# Mutations at the interface between a minibinder and a Parabasalia 5'-deoxynucleotidase

Target, a 5'-deoxynucleotidase from Parabasalia: MSTKYDRAIELCGVLKRIPRTGWVRNKVNDPESVADHSMRVSFLAMILCPPDLNKDKAVQMALIHDLAESIVSDITPLDGVTHEDKYQRENNAWTQISQSLNNDEMQKMWQEMEEGKTREARFVFELDKLEMLIQAEEYENLQPGLDLTQFFKGYKGFAGYDDFFTFKETKEVYDAIIERRKAKEK

Starting minibinder, 66 residues: ESEAERERKLAIRLLEEFIKNPDPELAELRKQAAEELERVKKMPDDSIHIEYKRVFDQYMGALQGI

Predicted structure:
């Protein structure tokens, strides 16, 4: 006997089995799953949320932000797919999930993150990148000779201009990562 | 400076830096980036937030190898 929850439960399980492509491509020995990444983005939202943002919304948005990857293949920058086509493929996957649940609340949170207009959406976008940097530093520490330097470029002083991280809390964590890495290079 | 103005500038700078990268594997993406650069300069402020996120993810991700 099936329930209306069964498809979403299954897809969440698929995320636990998809390795993050960036780590696979960069020869990380035991790459995290998409689900591992999503869990830590949600955890970072819990502990870093500024007092004036909606914490429950940020945590939920972070938790579900990559769930469509369980349906759509990993669309890489080199696949020749436009931004609009990528959005439409992901939104169609979300429509399938929302229809199976008869509930579109998660799809609306994903759409809000993609639109980037709210401060919660911007915060979660920053956390998504911050989690990747935390993970990259951990992999460099665990795997001697691994060089993930390219992952850290572009977040500060890019082309002599604004920093990517704009919240006090995300900046503090980012700056600590960068200071630790500089100390290791000396 | 508004958030949209800041994001437009960052998207333009990222696209400009990407176009300068001579890696032959990126040749098709450099052509795409050049077209997107011209659109980003002209698009309305209400469109820039989603476009900035998309430009960052696509072109920074390509430079990062992910």
């Amino acid at each position: 006997m099936s329930t209306k929850y069964d498809r979403a439960i299954e897809l969440c399980g698929v995320l636990k089995r998809i390795p993050r492509t960036g780590w696979v491509r960069n020869k990380v020995n035991d790459p995290e799953s998409v689900a591992d990444h999503s869990m830590r983005v949600s955890f970072l939202a819990m502990i870093l949320c500024p007092p004036d943002l909606n914490k429950d919304k940020a945590v939920q948005m972070a938790l579900i932000h990559d769930l469509a990857e369980s349906i759509v293949s990993d669309i890489t920058p080199l696949d020749g797919v436009t931004h609009e086509d990528k959005y439409q493929r992901e939104n169609n996957a979300w429509t399938q999930i929302s229809q199976s649940l008869n509930n579109d609340e998660m799809q609306k949170m994903w759409q809000e993150m993609e639109e980037g207009k709210t401060r919660e959406a911007r915060f979660v976008f920053e956390l998504d990148k911050l989690e990747m940097l935390i993970q990259a530093e951990e992999y460099e520490n665990l795997q001697p000779g691994l060089d993930l330097t390219q992952f850290f470029k572009g977040y500060k002083g890019f082309a002599g201009y604004d920093d990517f991280f704009t919240f006090k809390e995300t900046k503090e964590v980012y700056d600590a990562i960068i200071e630790r890495r500089k100390a290791k290079e000396k | 400076e508004s958030e949209a103005e800041r994001e437009r500038k960052l998207a333009i700078r990222l696209l400009e830096e990407f176009i300068k990268n001579p890696d032959p594997e990126l040749a098709e993406l450099r052509k795409q980036a050049a077209e997107e650069l011209e659109r980003v300069k002209k698009m309305p402020d209400d469109s820039i937030h989603i476009e900035y996120k998309r430009v960052f993810d696509q072109y920074m991700g390509a430079l990062q190898g992910i």

The binder has three helices. Its third helix lies across a target surface that combines the acidic Glu84, Glu114 and Glu115, the basic Lys129 and the aromatic Phe125, Tyr155 and Phe164. Its C-terminal tail reaches the target's Arg25, Asn26, Met132 and Phe151, while its first helix faces the target's Arg122 and the loop from Phe158 to Asp162.

All structures and outcomes described here are computed, and none has been measured. Each variant is built on, and compared with, the template, meaning the best design up to that point. Mutated positions always belong to the binder, and the residues they contact belong to the target.

## The two contact helices and the tail

The first variant has glutamine in place of Glu7, lysine in place of Ala62 and glutamine in place of Ile66. In the template, Glu7 forms a salt bridge with Arg122 and Ala62 rests against Pro77. Ile66 packs against Met132 and Phe151, and its backbone hydrogen-bonds to the target's Arg25. Once these mutations are introduced, the predicted interaction weakens sharply. No reliable bound arrangement emerges, so the loss cannot be assigned to any one of the three.

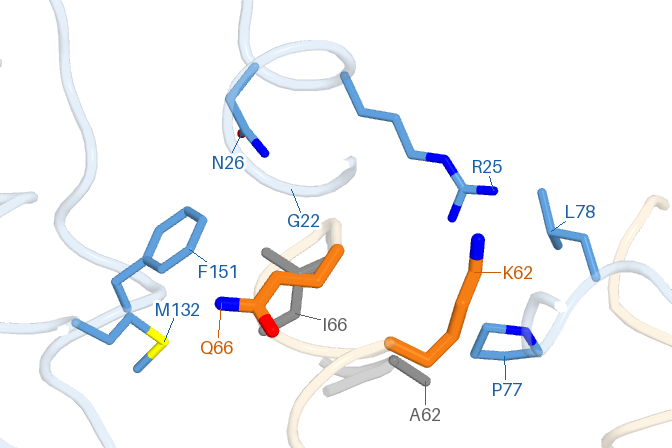
Glutamine in place of Ile66 and lysine in place of Ala62 near the target's Arg25, Pro77, Met132 and Phe151, with old side chains gray, new ones orange and target residues blue. These views use one predicted model apiece and draw its polar contacts as dashes; the text counts only contacts that most of the models share.

The next variant carries threonine in place of Asp57, whose carboxylate pairs with Lys129. The model suggests that this leaves affinity about where it was, and the template is retained. Threonine only grazes Pro77, Phe125 and Lys129, and contacts shift around the binder's His49, Ile50 and Lys53. The salt bridge appears dispensable, perhaps because pairing these charges gains little over leaving them in water.

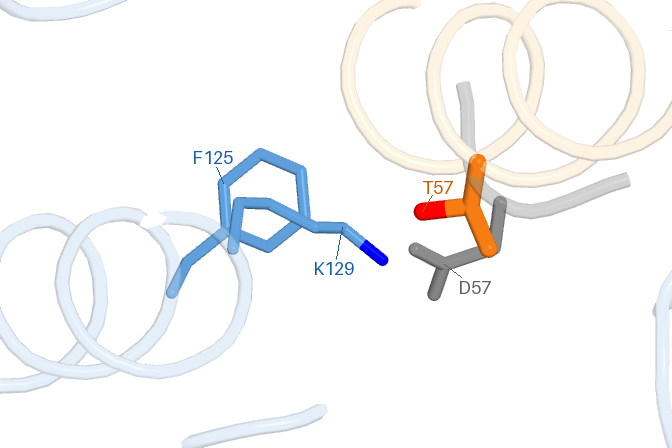
Threonine in place of Asp57, with the target's Phe125 and Lys129.

On the first helix, leucine is tested in place of Lys9, which lies against Tyr161. In this variant, the binder's predicted hold on the target is essentially unchanged, and the mutation is not kept. Leucine touches the same ring, suggesting that either hydrocarbon chain can supply this contact. Nearby, the binder's Arg13 gains a salt bridge with Asp162, while its Leu14 and Glu17 lose contact with Phe158.

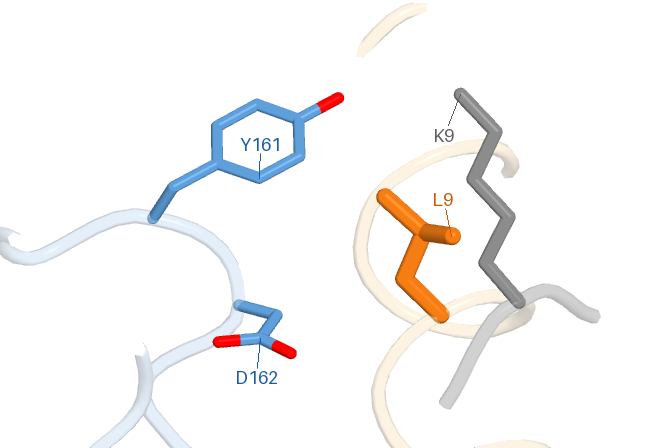
Leucine in place of Lys9, with the target's Tyr161 and Asp162.

Another variant combines methionine in place of Arg13, proline in place of Phe56 and methionine in place of Gln64. Arg13 touches Ala159, and Phe56 sits among Phe125, Lys129, Tyr155 and Phe164. Gln64 packs against Phe151 and hydrogen-bonds to its backbone and to Tyr155. The computed interaction is greatly weakened, and the model cannot place the binder with confidence. Proline is a plausible cause, since it removes a well-surrounded ring and tends to break helices, but its effect is not isolated.

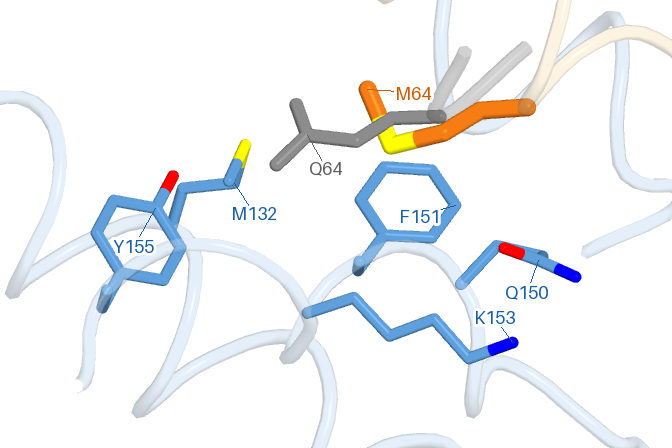
Methionine in place of Gln64, with the target's Gln150, Phe151 and Tyr155.

## The third helix and its ends

Arginine in place of Ile50 is paired with glutamine in place of Gly65. Ile50 lies against Glu114 and Glu115, sharing a backbone hydrogen bond with the latter, and the Gly65 backbone bonds to the target's Asn26. What the pair produces is tighter predicted binding, and this variant becomes the template.

Arg50 keeps the backbone bond, forms salt bridges with Glu84 and Glu115, and packs against Tyr87. The binder's Asp46 also gains a salt bridge with Lys117. Gln65 touches the target's Arg25 and Leu78 and takes over the backbone bond to Arg25 from Ile66, which also leaves Phe151. A positive side chain plausibly suits this acidic patch better than a hydrophobic one, although the two mutations are not tested separately.

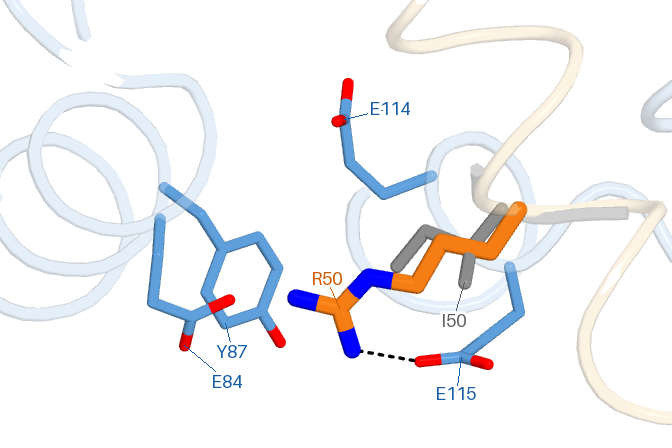
Arginine in place of Ile50, with the target's Glu84, Tyr87, Glu114 and Glu115.

The following variant has phenylalanine in place of Ala62, which now only brushes Pro77 and Leu78. Once the ring is introduced, the modelled interaction weakens severely, and the template stays as it is. No dependable complex is obtained. The likely explanation is that alanine's light contact does not mean there is room for a bulky group beside this target loop.

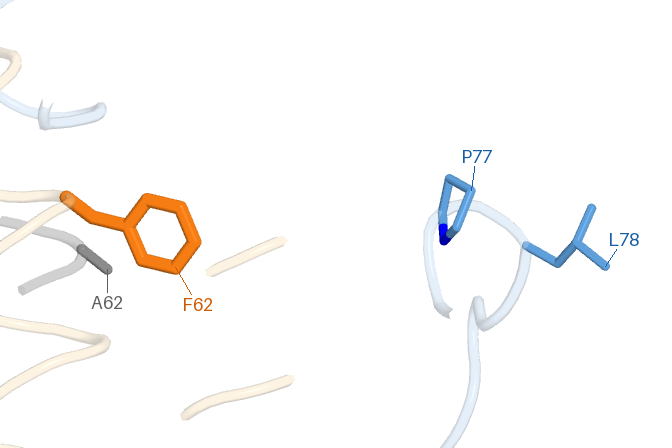
Phenylalanine in place of Ala62, with the target's Pro77 and Leu78.

Lysine in place of His49 is combined with valine in place of Gln64. His49 rests on Gly116 and Lys117, while Gln64 packs against Met132 and Phe151 and hydrogen-bonds to the Phe151 backbone and Tyr155. The model suggests that the pair leaves affinity far lower than before, and it finds no convincing bound position. Lysine could be repelled by Lys117, and valine cannot make side-chain hydrogen bonds, so either or both may be responsible.

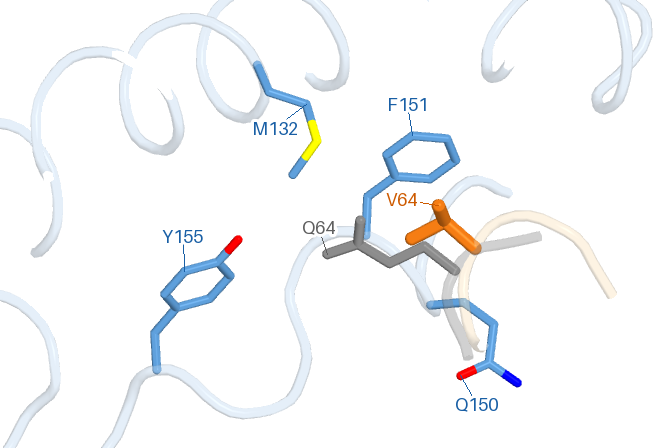
Valine in place of Gln64, with the target's Met132, Phe151 and Tyr155.

## Charged positions along the first and third helices

Position 9 next receives arginine in place of Lys9, which still contacts Tyr161. In this variant, the binder's predicted hold is stronger, and it becomes the template. Arg9 forms a salt bridge with Asp162, the binder's Leu10 packs against the same aspartate, and its Glu36 gains a hydrogen bond to His83. Since lysine and leucine perform alike here, the gain probably reflects the reach and hydrogen-bonding capacity of the guanidinium group, beyond positive charge alone.

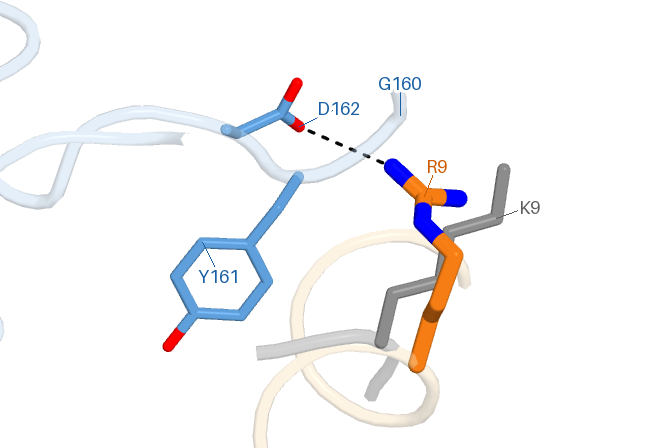
Arginine in place of Lys9, with the target's Tyr161 and Asp162.

A further variant has arginine in place of Lys53, which packs against Met113, Glu114 and Phe125 and forms a salt bridge with Glu114. The computed interaction is strengthened, and the mutation is carried forward. Arg53 touches the same three residues but lacks the salt bridge, and the binder's Gln64 loses its two hydrogen bonds. These contacts do not explain the gain, although the broad, flat guanidinium group may fit this surface better.

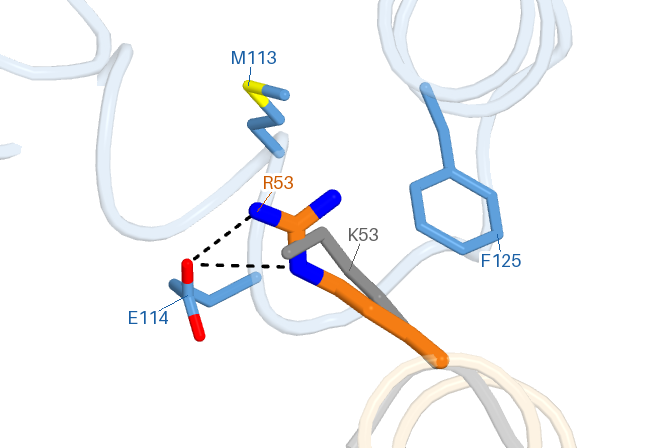
Arginine in place of Lys53, with the target's Met113, Glu114 and Phe125.

Aspartate is then tested in place of Arg6, which sits near the like-charged Arg122 and hydrogen-bonds to the backbone of Asp163. What this charge reversal produces is much weaker predicted binding, and it is not kept. Asp6 makes no such hydrogen bond and lies close to Asp162. It appears to exchange one repulsion for another while giving up a useful contact.

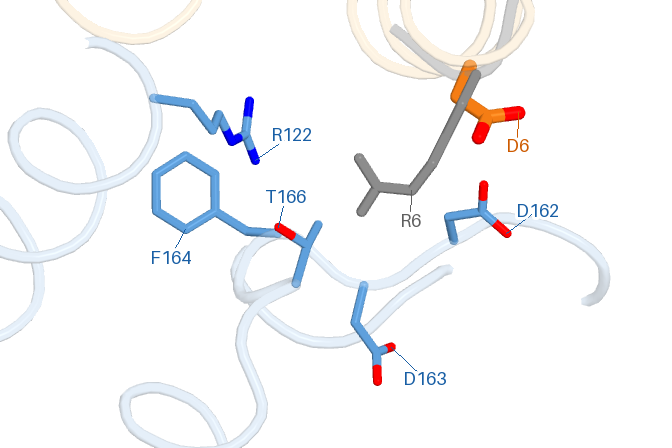
Aspartate in place of Arg6, with the target's Arg122, Asp162 and Asp163.

A related variant carries glutamate in place of Arg6, together with aspartate in place of Glu3, which makes only marginal contact with Arg122. Once both are introduced, the modelled interaction weakens, and Arg6 and Glu3 are retained. Asp3 has no consistent partner, and Glu6 again lies near Asp162. The binder also loses the salt bridge from Arg13 to Asp162 and the contacts from Gln58 to His83. The result is consistent with this acidic loop disfavoring a carboxylate at position 6, though position 3 may contribute.

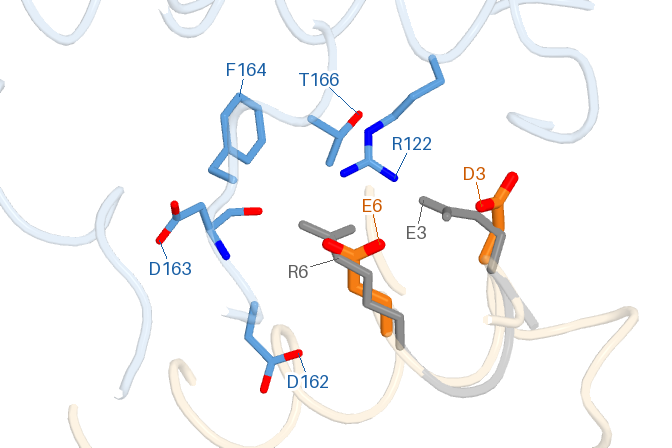
Glutamate in place of Arg6 and aspartate in place of Glu3, with the target's Arg122, Asp162 and Asp163.

## The middle of the third helix and the tail

The next mutation is methionine in place of Arg53, which lies against Met113, Glu114 and Phe125. The model suggests that it leaves affinity much lower than before, so arginine stays. Met53 touches Gly116 and Phe125 but no longer Met113 or Glu114, and the binder's Asp46 and His49 both lose contact with Lys117. A long hydrophobic chain seems insufficient here, probably because the nearby glutamates favor a positive tip.

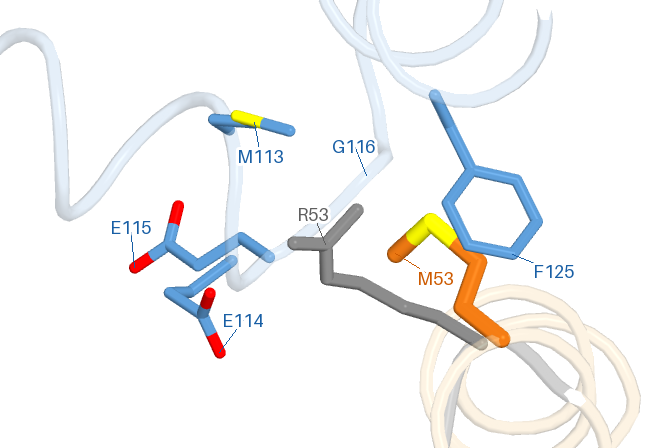
Methionine in place of Arg53, with the target's Met113, Glu114, Gly116 and Phe125.

Another variant combines leucine in place of Arg13, phenylalanine in place of Arg54 and aspartate in place of Gln65. Arg13 pairs with Asp162, and Arg54 packs against His83 and Tyr87, with a backbone hydrogen bond to His83. Gln65 packs against the target's Arg25 and bonds to it through the backbone. In this variant, the binder's predicted hold is weaker, and none of the mutations is kept.

Leu13 touches Tyr161, Phe54 lies against Thr82 and His83, and Asp65 forms a salt bridge with the target's Arg25. Removing two arginines from beside acidic regions may outweigh the new ion pair, but the individual effects are unresolved.

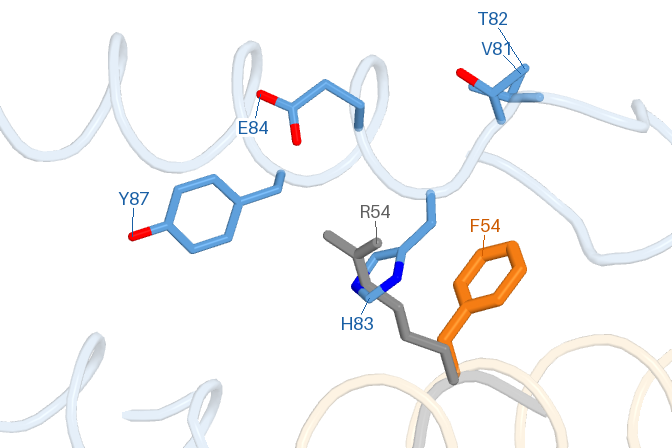
Phenylalanine in place of Arg54, with the target's Thr82, His83, Glu84 and Tyr87.

Asparagine is then tested in place of Ala62, at the edge of Pro77 and Leu78. The computed interaction is weakened, and alanine is retained. Asn62 only skims Pro77 and finds no hydrogen-bond partner on the target. The binder's Glu3 and Gln64 gain polar contacts, while its Arg13 and Gln58 lose theirs. Together with the earlier variants at this position, this suggests a preference for a small side chain, and asparagine's lower helix propensity may add to the cost.

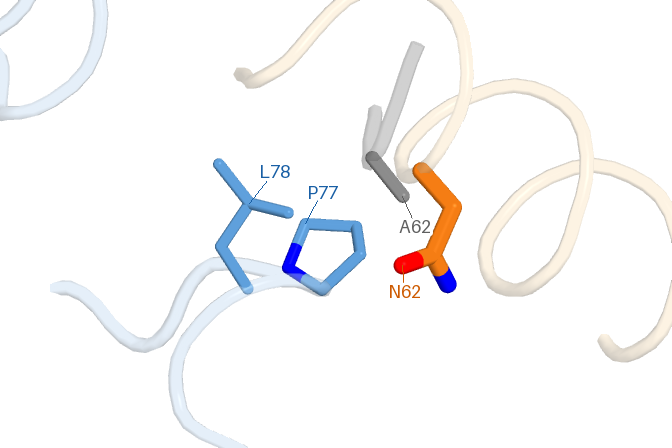
Asparagine in place of Ala62, with the target's Pro77 and Leu78.

A separate variant has aspartate in place of Arg53, the residue packed against Met113, Glu114 and Phe125. What this produces is far weaker predicted binding, and the template is unchanged. Asp53 still touches Phe125 and forms a salt bridge with Arg122, but the binder's Glu7 loses its own bridge to that arginine. The contacts with Met113 and Glu114 also disappear. As with methionine, the likely deficit is the absence of a long, positive side chain.

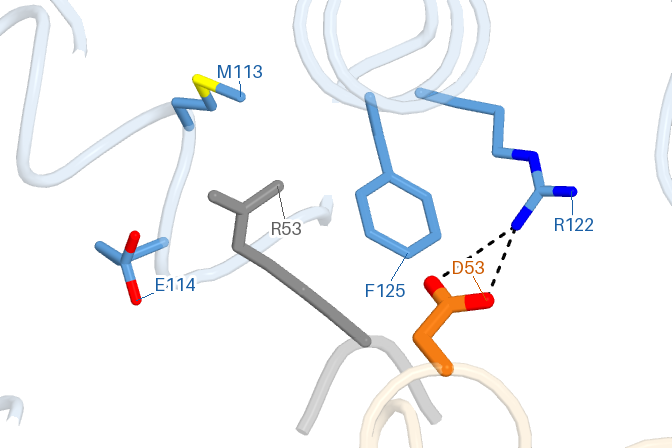
Aspartate in place of Arg53, with the target's Met113, Glu114, Arg122 and Phe125.

Toward the C-terminus, one variant carries leucine in place of Met60, glycine in place of Gln65 and glutamine in place of Ile66. Met60 packs against Gly154 and Tyr155, Gln65 contacts the target's Arg25, and Ile66 now scarcely reaches Leu78. Once the three mutations are introduced, the predicted interaction strengthens, and this variant becomes the template.

Leu60 keeps methionine's partners, and the restored Gly65 again bonds to the target's Asn26. Gln66 packs against Met132 and Phe151, with a backbone bond to the target's Arg25, while the binder's Gln64 gains hydrogen bonds to the backbones of Phe151 and Lys153. Glycine's flexibility may let the tail settle back into its starting arrangement, though no single mutation can be credited. Gln66 also occurs in the first variant, so its value cannot be judged from that combination.

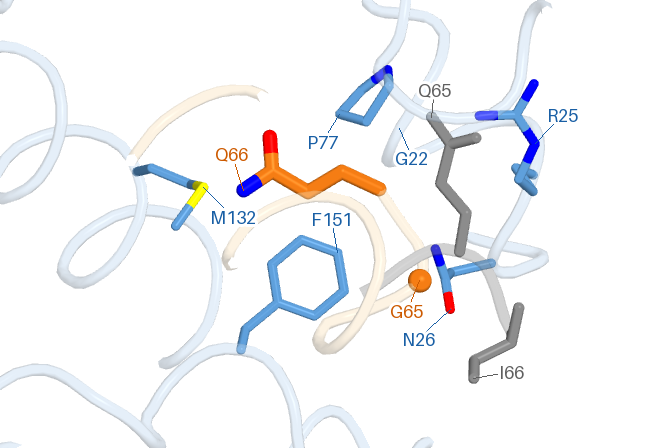
Glutamine in place of Ile66 and glycine in place of Gln65 near the target's Arg25, Asn26, Met132 and Phe151, with the old binder superimposed on the new pose.

Position 57 then receives asparagine in place of Asp57, the salt-bridge partner of Lys129. The model suggests that this leaves affinity roughly where it was, and aspartate is retained. Asn57 hydrogen-bonds to Lys129, and the binder's Arg50 loses contact with Tyr87. In agreement with the threonine result, a negative charge appears unnecessary here.

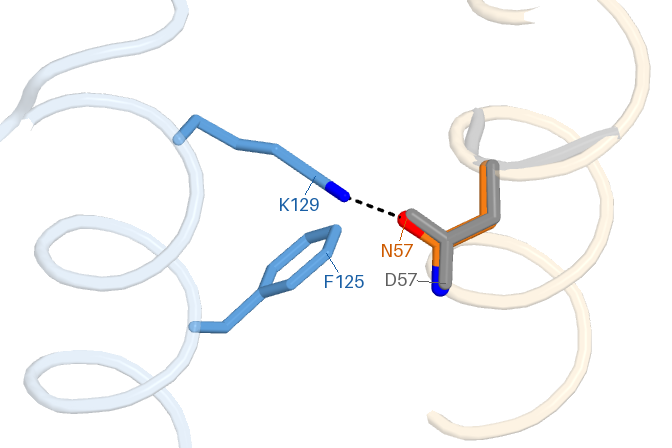
Asparagine in place of Asp57, with the target's Phe125 and Lys129.

## The resulting design

The best design overall has arginine in place of Lys9, Ile50 and Lys53, leucine in place of Met60 and glutamine in place of Ile66. Its predicted binding is far better than that of the starting design, and its interface is modelled with confidence.

Final minibinder: ESEAERERRLAIRLLEEFIKNPDPELAELRKQAAEELERVKKMPDDSIHREYRRVFDQYLGALQGQ

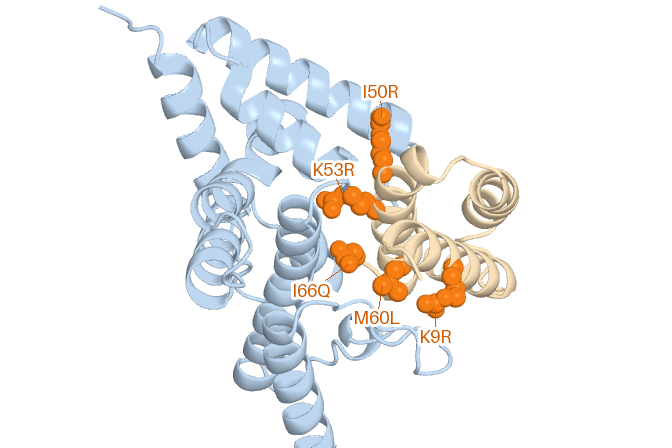
The whole final complex, with the target pale blue, the binder pale orange and the side chains that differ from the start shown as orange spheres.

## What the target asks of a binder

The predictions favor arginine where the binder faces the target's acidic regions. The clearest cases are position 53, against Met113, Glu114 and Phe125, and position 9, beside Asp162. In the final model, Arg53 also hydrogen-bonds to the Met113 backbone. The binder's Arg6, Arg13, Arg50 and Arg54 fit the same pattern, although the evidence for the last three comes only from combined mutations.

The modelled interface also rests on the binder's Phe56 among Phe125, Tyr155 and Phe164, its Leu60 against Gly154 and Tyr155, and the hydrogen bonds of its Gln64 near Phe151. A glycine-glutamine tail reaches the target's Arg25 and Asn26. None of these side chains is tested alone. Position 62 is predicted to do best with a small residue such as alanine, whereas position 57 accepts aspartate, asparagine or threonine.

The predictions disfavor a carboxylate at position 6, methionine or aspartate at position 53, and phenylalanine or asparagine at position 62. They also argue, less directly, against proline at position 56 and hydrophobic replacements for Gln64.